Substitutions in a nanobody against a YtkA-like protein

A glutamine in a strand of the target, the YtkA-like domain-containing protein from Actinomycetes, offered its backbone for hydrogen bonding to a nanobody's CDR3 loop. All structures and binding effects described here were computed, and none was measured.

Target sequence: MKVAGTRYTVTVLPADPVEVWVTSGRVEAVTLAAVMPSMGHARPPVGTVQADVGRFVAEEDMFAMDGVWELSITLSGAQGREVITFSAVIST

Starting nanobody: QVQLVESGGGSVQAGGSLRLSCAASGRTSSIITMAWFRQAPGKERENVAVILLKSGWTYYAESVKGRFTISRDNAKNTVYLQMNSLKPEDTAVYYCAARLRSNVNIRKASTYDYWGQGTQVTVSS

This is the structural model for those sequences.
Amino acid sequence: MKVAGTRYTVTVLPADPVEVWVTSGRVEAVTLAAVMPSMGHARPPVGTVQADVGRFVAEEDMFAMDGVWELSITLSGAQGREVITFSAVIST
Amino acid sequence: QVQLVESGGGSVQAGGSLRLSCAASGRTSSIITMAWFRQAPGKERENVAVILLKSGWTYYAESVKGRFTISRDNAKNTVYLQMNSLKPEDTAVYYCAARLRSNVNIRKASTYDYWGQGTQVTVSS
Repeated sequence: MKVAGTRYTVTVLPADPVEVWVTSGRVEAVTLAAVMPSMGHARPPVGTVQADVGRFVAEEDMFAMDGVWELSITLSGAQGREVITFSAVIST
Repeated sequence: QVQLVESGGGSVQAGGSLRLSCAASGRTSSIITMAWFRQAPGKERENVAVILLKSGWTYYAESVKGRFTISRDNAKNTVYLQMNSLKPEDTAVYYCAARLRSNVNIRKASTYDYWGQGTQVTVSS
């Protein structure tokens, strides 16, 4: 799933663990947040590790149940900080 | 503080198998990542395998893919490296490493905070 902000463009694999592949821009850190709008609960942000240059993997599983989630990707890098938010349907 | 103790090293003929263990103690709940590295004489320490403790996600160096398997037993705070189809090129001191930090490269030794003393693996032809 490809999503773009003003500074960064990423491909997101929205399954546990979430992966974020940076396709445009130089990113040093990625933090992930998710909320299930039907439940109204936000979970604490999840850090990532860098598996390869521009490939970030969530440190823990994020989705407690199937359904529609709103994901927020916080990217920090050479072009500054940006948050990209989008909805995804999660099924396991 | 985290302490890491490796075991299971030894000598084996090419084609053989060994299983390494790394037992963690101390503040183990803070550990995000555990990894195996190895260092042959005259070479730099290189990443072999990585595991994310909470999700179980794994990474392998290309030279060991399909032959080595990293696994965890979170109840015992222990990580394993099953090494199959061993080659003389796998001869090295194997180190267990742990990291508490996010947003760092999983393959770089400098990003790991705690290290074991190492265990020798020798593969003879």

Numbering runs sequentially along each chain, without an antibody scheme, and residues are the nanobody's unless marked as the target's. The glutamine, target Gln50, paired with the backbones of Val104 and Ile106. Nearby, CDR2 covered a nonpolar patch formed by target Pro17, Val49, Ala51 and Val57, while target Asp52, Glu59 and Glu60 supplied acidic partners. The starting design served as the first running best.

1. L53R and W57F in CDR2, with N105D in CDR3, lowered predicted affinity. Trp57 had rested on target Pro17, Ala51 and Val57, whereas Asn105 only grazed target Gln50 and Leu53 had no lasting contact. The candidate could not be placed reliably, so the cause remained unclear.

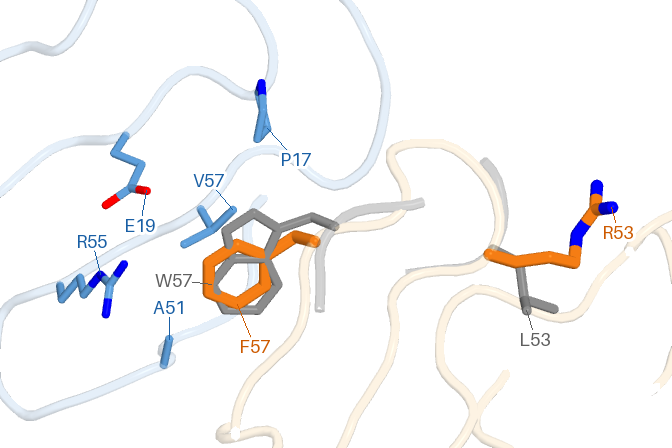
W57F and L53R near target Pro17, Ala51 and Val57, with old side chains gray, new ones orange and target residues blue. Dashes in these pictures mark polar contacts in a single prediction; the text counts only contacts that most of the models share.

2. S55N, N103Q and R107V were predicted to be severely damaging. Ser55 had lain against target Glu60, Asn103 had hydrogen-bonded to target Val30 and Thr48, and Arg107 had formed a salt bridge with target Asp52. No dependable structure emerged, but valine cannot form that bridge, and the longer glutamine may have overshot asparagine's partners.

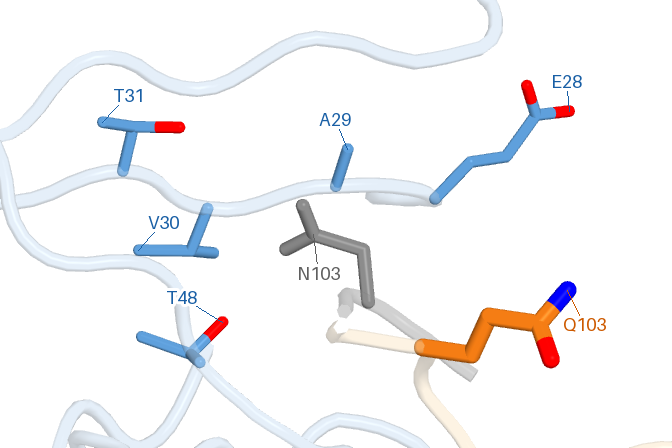
N103Q overlaid on the earlier pose, near target Ala29, Val30 and Thr48.

3. The calculation strongly disfavored I32M, R99D and R101Q. Ile32 of CDR1 had leaned on target Glu59, while Arg99 and Arg101 brushed target Val49 and Glu59, respectively. The new arrangement was uncertain. Removing positive charges and adding a carboxylate plausibly suited this acidic surface poorly.

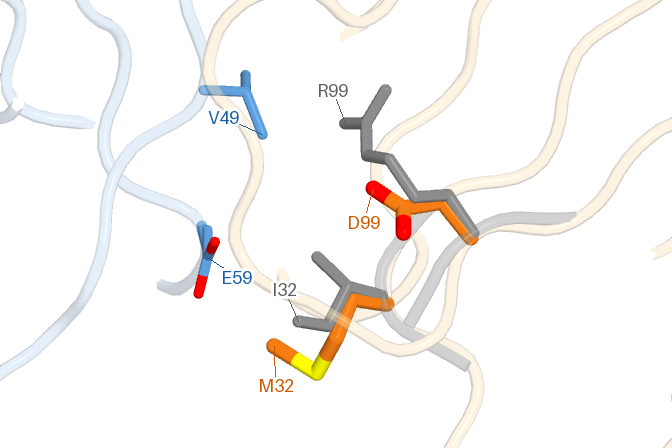
I32M and R99D on the earlier pose, with target Val49 and Glu59.

4. With S102K and R107I in CDR3, predicted affinity fell. Ser102 had hydrogen-bonded to target Glu59, and Arg107 had engaged target Asp52 and the backbone of target Ala51. Isoleucine's side chain can do neither of arginine's jobs. Lysine might attract a glutamate, but no trustworthy model supported such compensation.

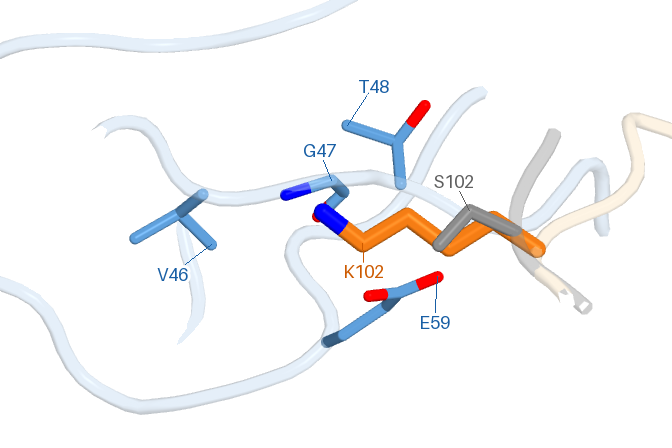
S102K on the earlier pose, beside target Thr48 and Glu59.

5. S102A, again with R107I, was predicted to be harmful. Alanine lacks the hydroxyl that serine had offered target Glu59, and the complex was again unresolved. The shared R107I was a reasonable suspect, although both candidates also gave up Ser102.

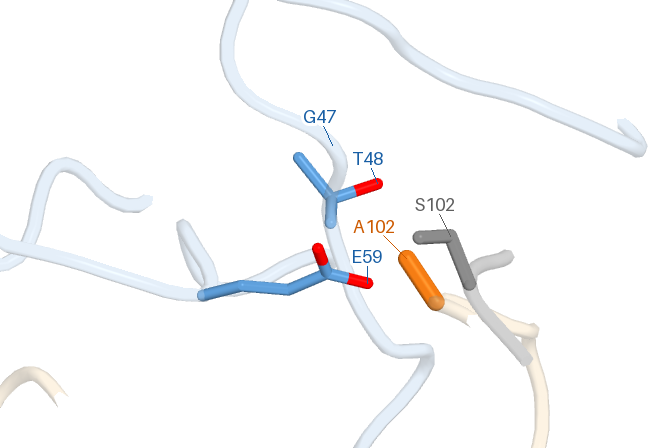
S102A on the earlier pose, with target Gly47, Thr48 and Glu59.

6. S55K, R99I and I106P sharply reduced predicted affinity. Ile106 had covered target Val49 and Ala51 while pairing with the backbone of target Gln50. Proline has no amide hydrogen and restricts backbone shape, so it may have broken this pairing. The doubtful model could not exclude effects from Lys55 or Ile99.

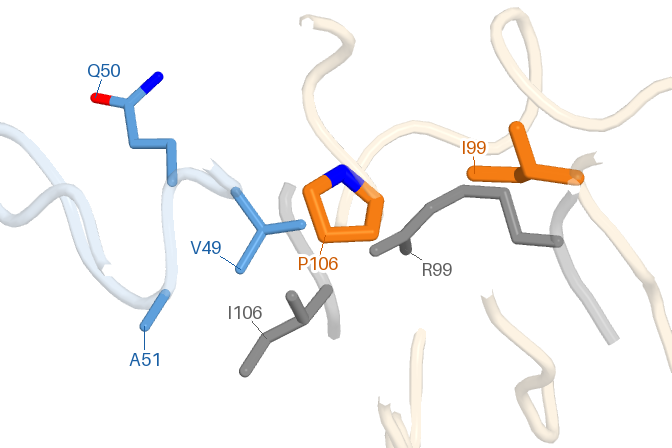
I106P and R99I with target Val49, Gln50 and Ala51.

7. W57F and R99L raised predicted affinity greatly, and this candidate became the running best. Phe57 covered target Pro17, Ala51 and Val57 as tryptophan had. Leu99 lost arginine's slight touch on target Val49, and Arg107 lost its hydrogen bond to target Ala51. These contacts did not explain the gain, though removing a charge beside a nonpolar patch may have helped.

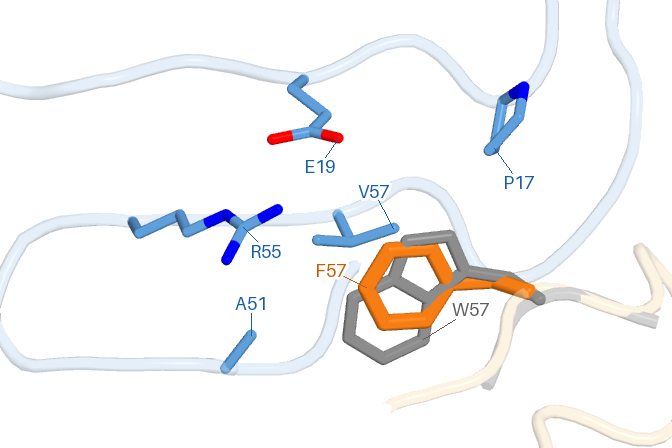
W57F with target Pro17, Ala51 and Val57.

8. K54R, I106N and R107Y were strongly disfavored by the calculation. Lys54 and Arg107 had formed salt bridges with target Glu60 and Asp52, respectively. Arginine could retain the former, but tyrosine could not replace the latter, and polar Asn106 seemed ill suited to target Val49 and Ala51. The new contacts were undetermined.

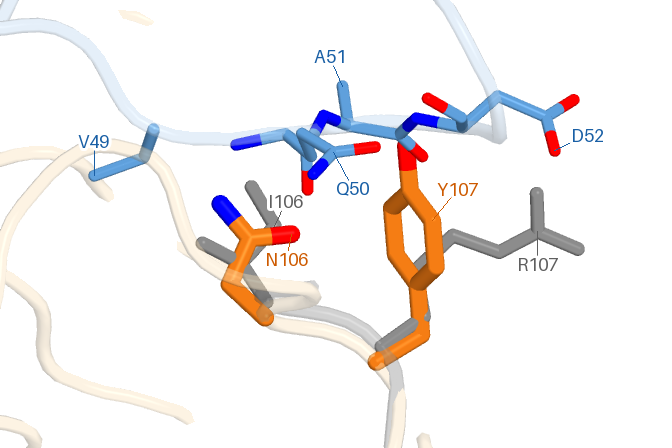
R107Y and I106N on the earlier pose, along target Val49 to Asp52.

9. K54H, S102H and V104R were predicted to be very harmful. Histidine, usually neutral, would poorly replace lysine opposite target Glu60, and is bulkier than serine beside target Glu59. Arg104 might also have disturbed valine's backbone pairing with target Gln50. No reliable placement distinguished these possibilities.

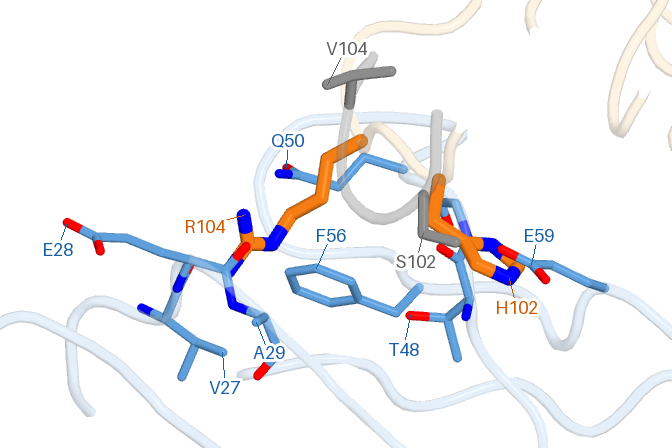
V104R and S102H on the earlier pose, near target Gln50 and Glu59.

10. After S102Y, N103R and I106L, predicted affinity fell steeply. Asn103 had fitted against target Ala29 while bonding to target Val30 and Thr48. Large side chains at 102 and 103 may have crowded this region, and leucine altered the branching presented to target Val49. The binding geometry remained unsettled.

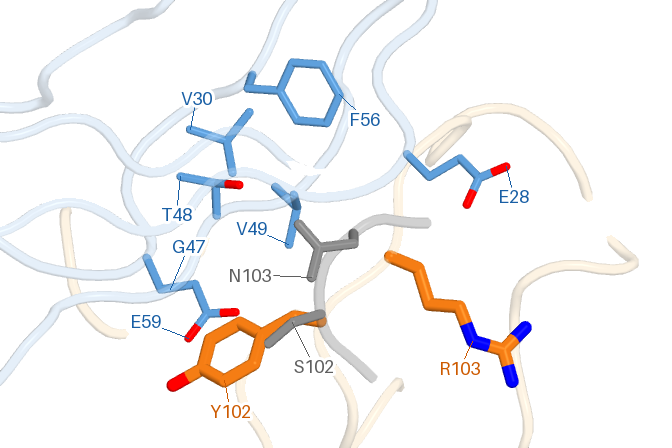
N103R and S102Y on the earlier pose, near target Val30, Thr48 and Glu59.

11. S55D with V104A was predicted to be highly damaging. Ser55 had sat against target Glu60, where aspartate would probably be repelled. Alanine could in principle keep valine's backbone bond to target Gln50, but favors an extended conformation less. Neither explanation could be checked against a credible structure.

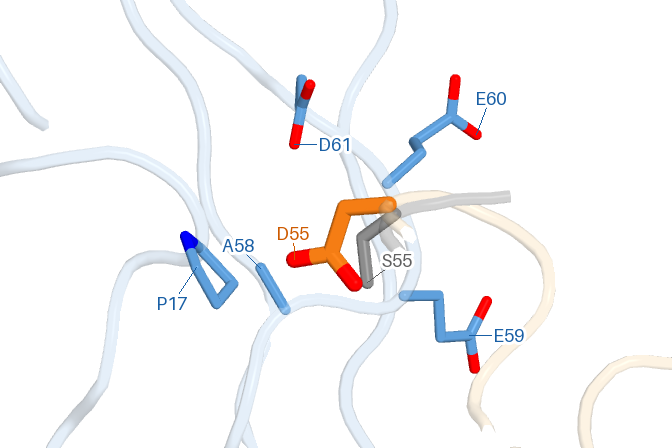
S55D on the earlier pose, beside target Glu59, Glu60 and Asp61.

12. The calculation heavily disfavored L52F and R107N. In the running best, Leu52 of CDR2 had nestled against target Val49 and Val57, where a phenyl ring may have been too large. Asn107 also lacked the charge that had paired with target Asp52. The candidate's orientation was uncertain.

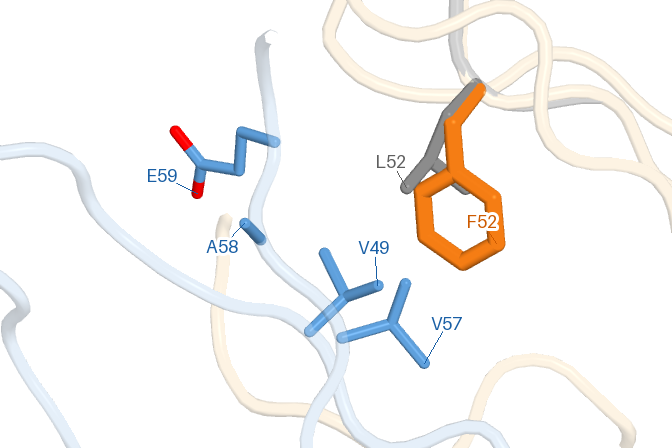
L52F on the earlier pose, near target Val49 and Val57.

13. L52W, F57L and V104D caused a large fall in predicted affinity. Leu52 and Phe57 had shared the target's nonpolar patch, and enlarging one while shrinking the other may have spoiled the fit. Aspartate, a poor strand former, might have weakened pairing with target Gln50. No convincing complex was obtained.

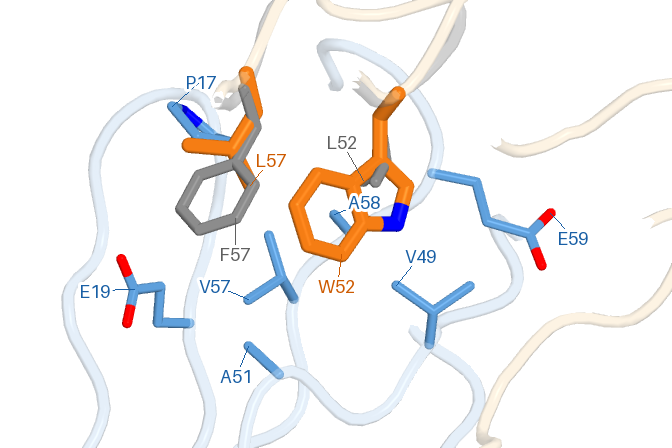
F57L and L52W on the earlier pose, with target Pro17, Val49 and Val57.

14. F57Y, S102Y and N103D were predicted to be severely harmful. The placement was unreliable, but each substitution carried a possible cost: a hydroxyl on the nonpolar patch, a large ring beside target Glu59, and the loss of asparagine's side-chain hydrogen donor near the backbone of target Val30.

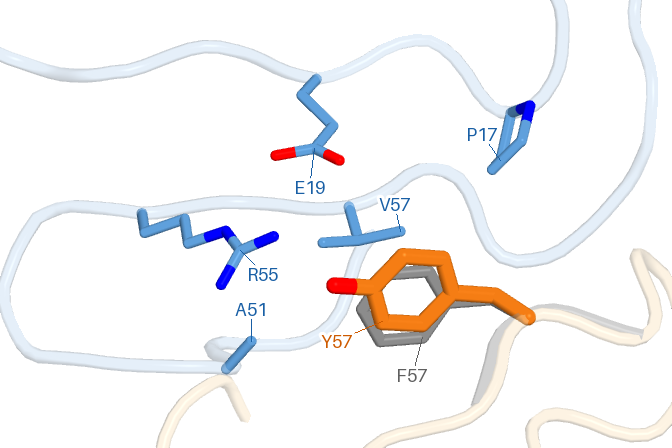
F57Y on the earlier pose, with target Pro17, Ala51 and Val57.

15. F57W and L99F were predicted to be tolerated, with no clear change, and the running best was retained. Trp57 kept phenylalanine's partners, Phe99 reached target Val49, and Ile106 gained packing against target Gln50. Because this candidate differed from the start only by R99F, it suggested that replacing Arg99 had supplied most of candidate 7's gain.

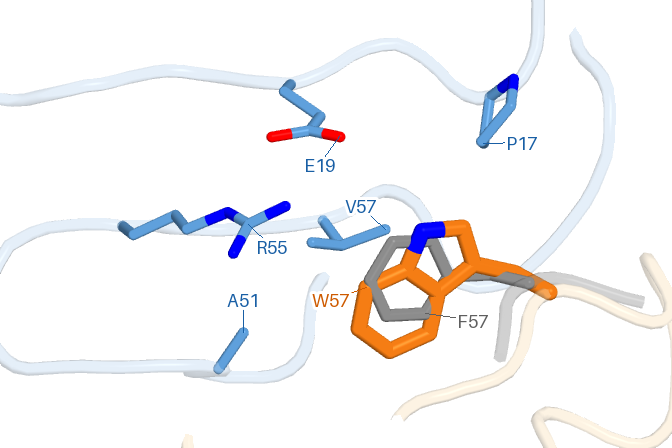
F57W with target Pro17, Ala51 and Val57.

16. With L52Y, F57N and N105L, predicted affinity dropped sharply. Tyrosine added bulk where leucine had met target Val49 and Val57, and asparagine removed the ring covering target Pro17 and Ala51. These seemed likelier causes than the loss of Asn105, which had only skimmed target Gln50, although the model was inconclusive.

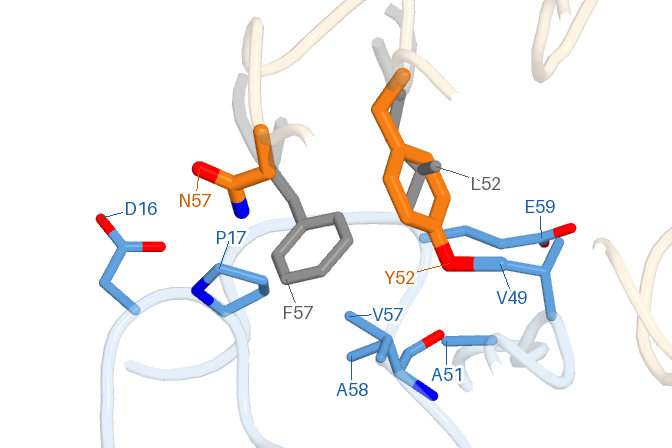
L52Y and F57N with target Pro17, Val49, Ala51 and Val57.

17. L53R, L100A and N105D were predicted to be advantageous and were carried forward. Positions 53 and 100 had no persistent target contact before or after, and Asp105 still only grazed target Gln50. Elsewhere, Lys54 lost its salt bridge to target Glu60 but gained a backbone bond to target Asp61. Phe57 also reached target Arg55, and Arg107 regained its bond to target Ala51. The benefit therefore appeared indirect. L53R and N105D had also occurred in the disfavored candidate 1, which lacked R99L and L100A, so a losing combination did not rule out its members.

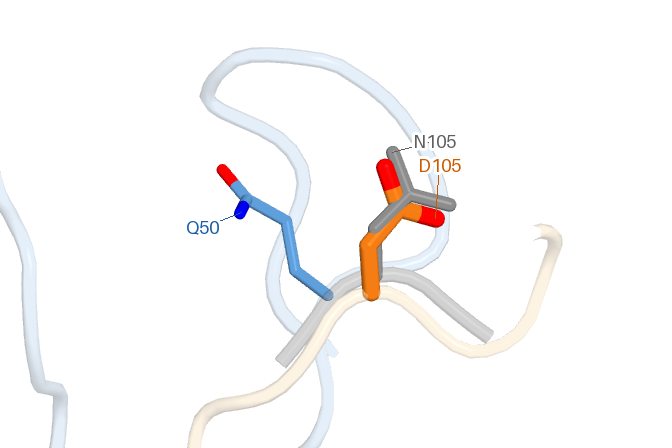
N105D beside target Gln50.

18. T33A, R107K and T111N raised predicted affinity, giving a new running best. Lys107 preserved the salt bridge to target Asp52 and the bond to target Ala51, though not arginine's packing against them. Ala33 lost a faint contact with target Val49, and position 111 remained without a steady partner. Target Gln50 gained a hydrogen bond from the Asn103 backbone and packing from Ile106. CDR3 may have settled more closely, but no single substitution could be credited.

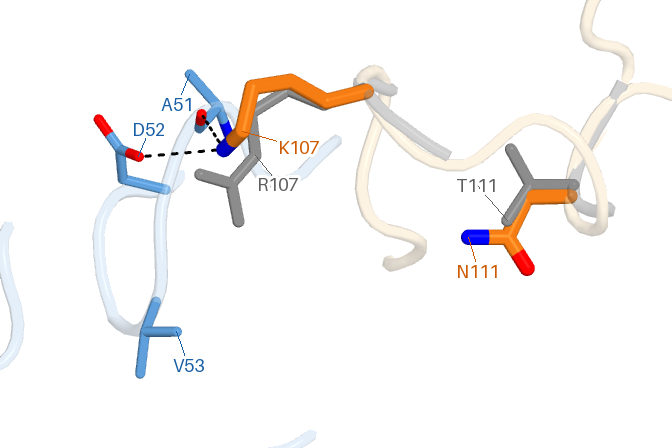
R107K and T111N with target Ala51, Asp52 and Val53.

Candidate 18 was the overall best, with predicted affinity far above the start and a confidently modelled interface. It carried T33A, L53R, W57F, R99L, L100A, N105D, R107K and T111N.

Final nanobody: QVQLVESGGGSVQAGGSLRLSCAASGRTSSIIAMAWFRQAPGKERENVAVILRKSGFTYYAESVKGRFTISRDNAKNTVYLQMNSLKPEDTAVYYCAALARSNVDIKKASNYDYWGQGTQVTVSS

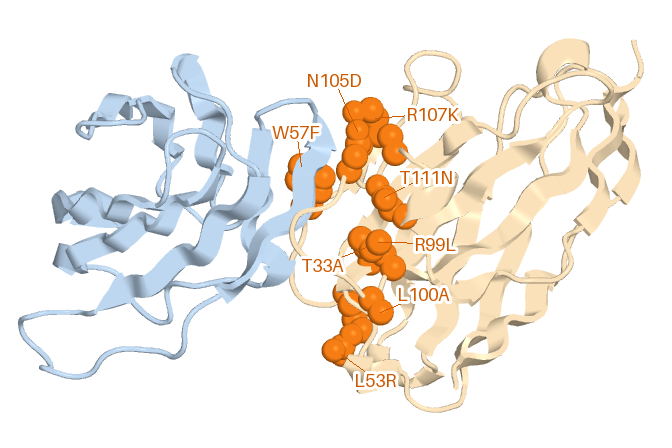
The final complex, with the target pale blue, the nanobody pale orange and side chains differing from the start as orange spheres.

The predictions favored a CDR3 whose backbone paired with target Thr48 and Gln50 through Asn103, Val104 and Ile106. Its side chains offered a small hydroxyl at 102 for target Glu59, a short amide at 103 for target Val30, a branched nonpolar group at 106, and lysine or arginine at 107 for target Asp52. On the nonpolar patch, they favored leucine at 52 and phenylalanine or tryptophan at 57, with leucine or phenylalanine replacing Arg99. Ile32, Lys54 and Ser55 completed the interface along target Glu59 to Asp61.

The calculation disfavored candidates with aromatic bulk at 52, large side chains at 102 or 103, an acid at 55, replacements for Val104 or Ile106, or a neutral residue at 107. Those substitutions always arrived with others, so each warning remained an inference. The predicted gains came from preserving the chemistry of the main contacts while varying the residues around them.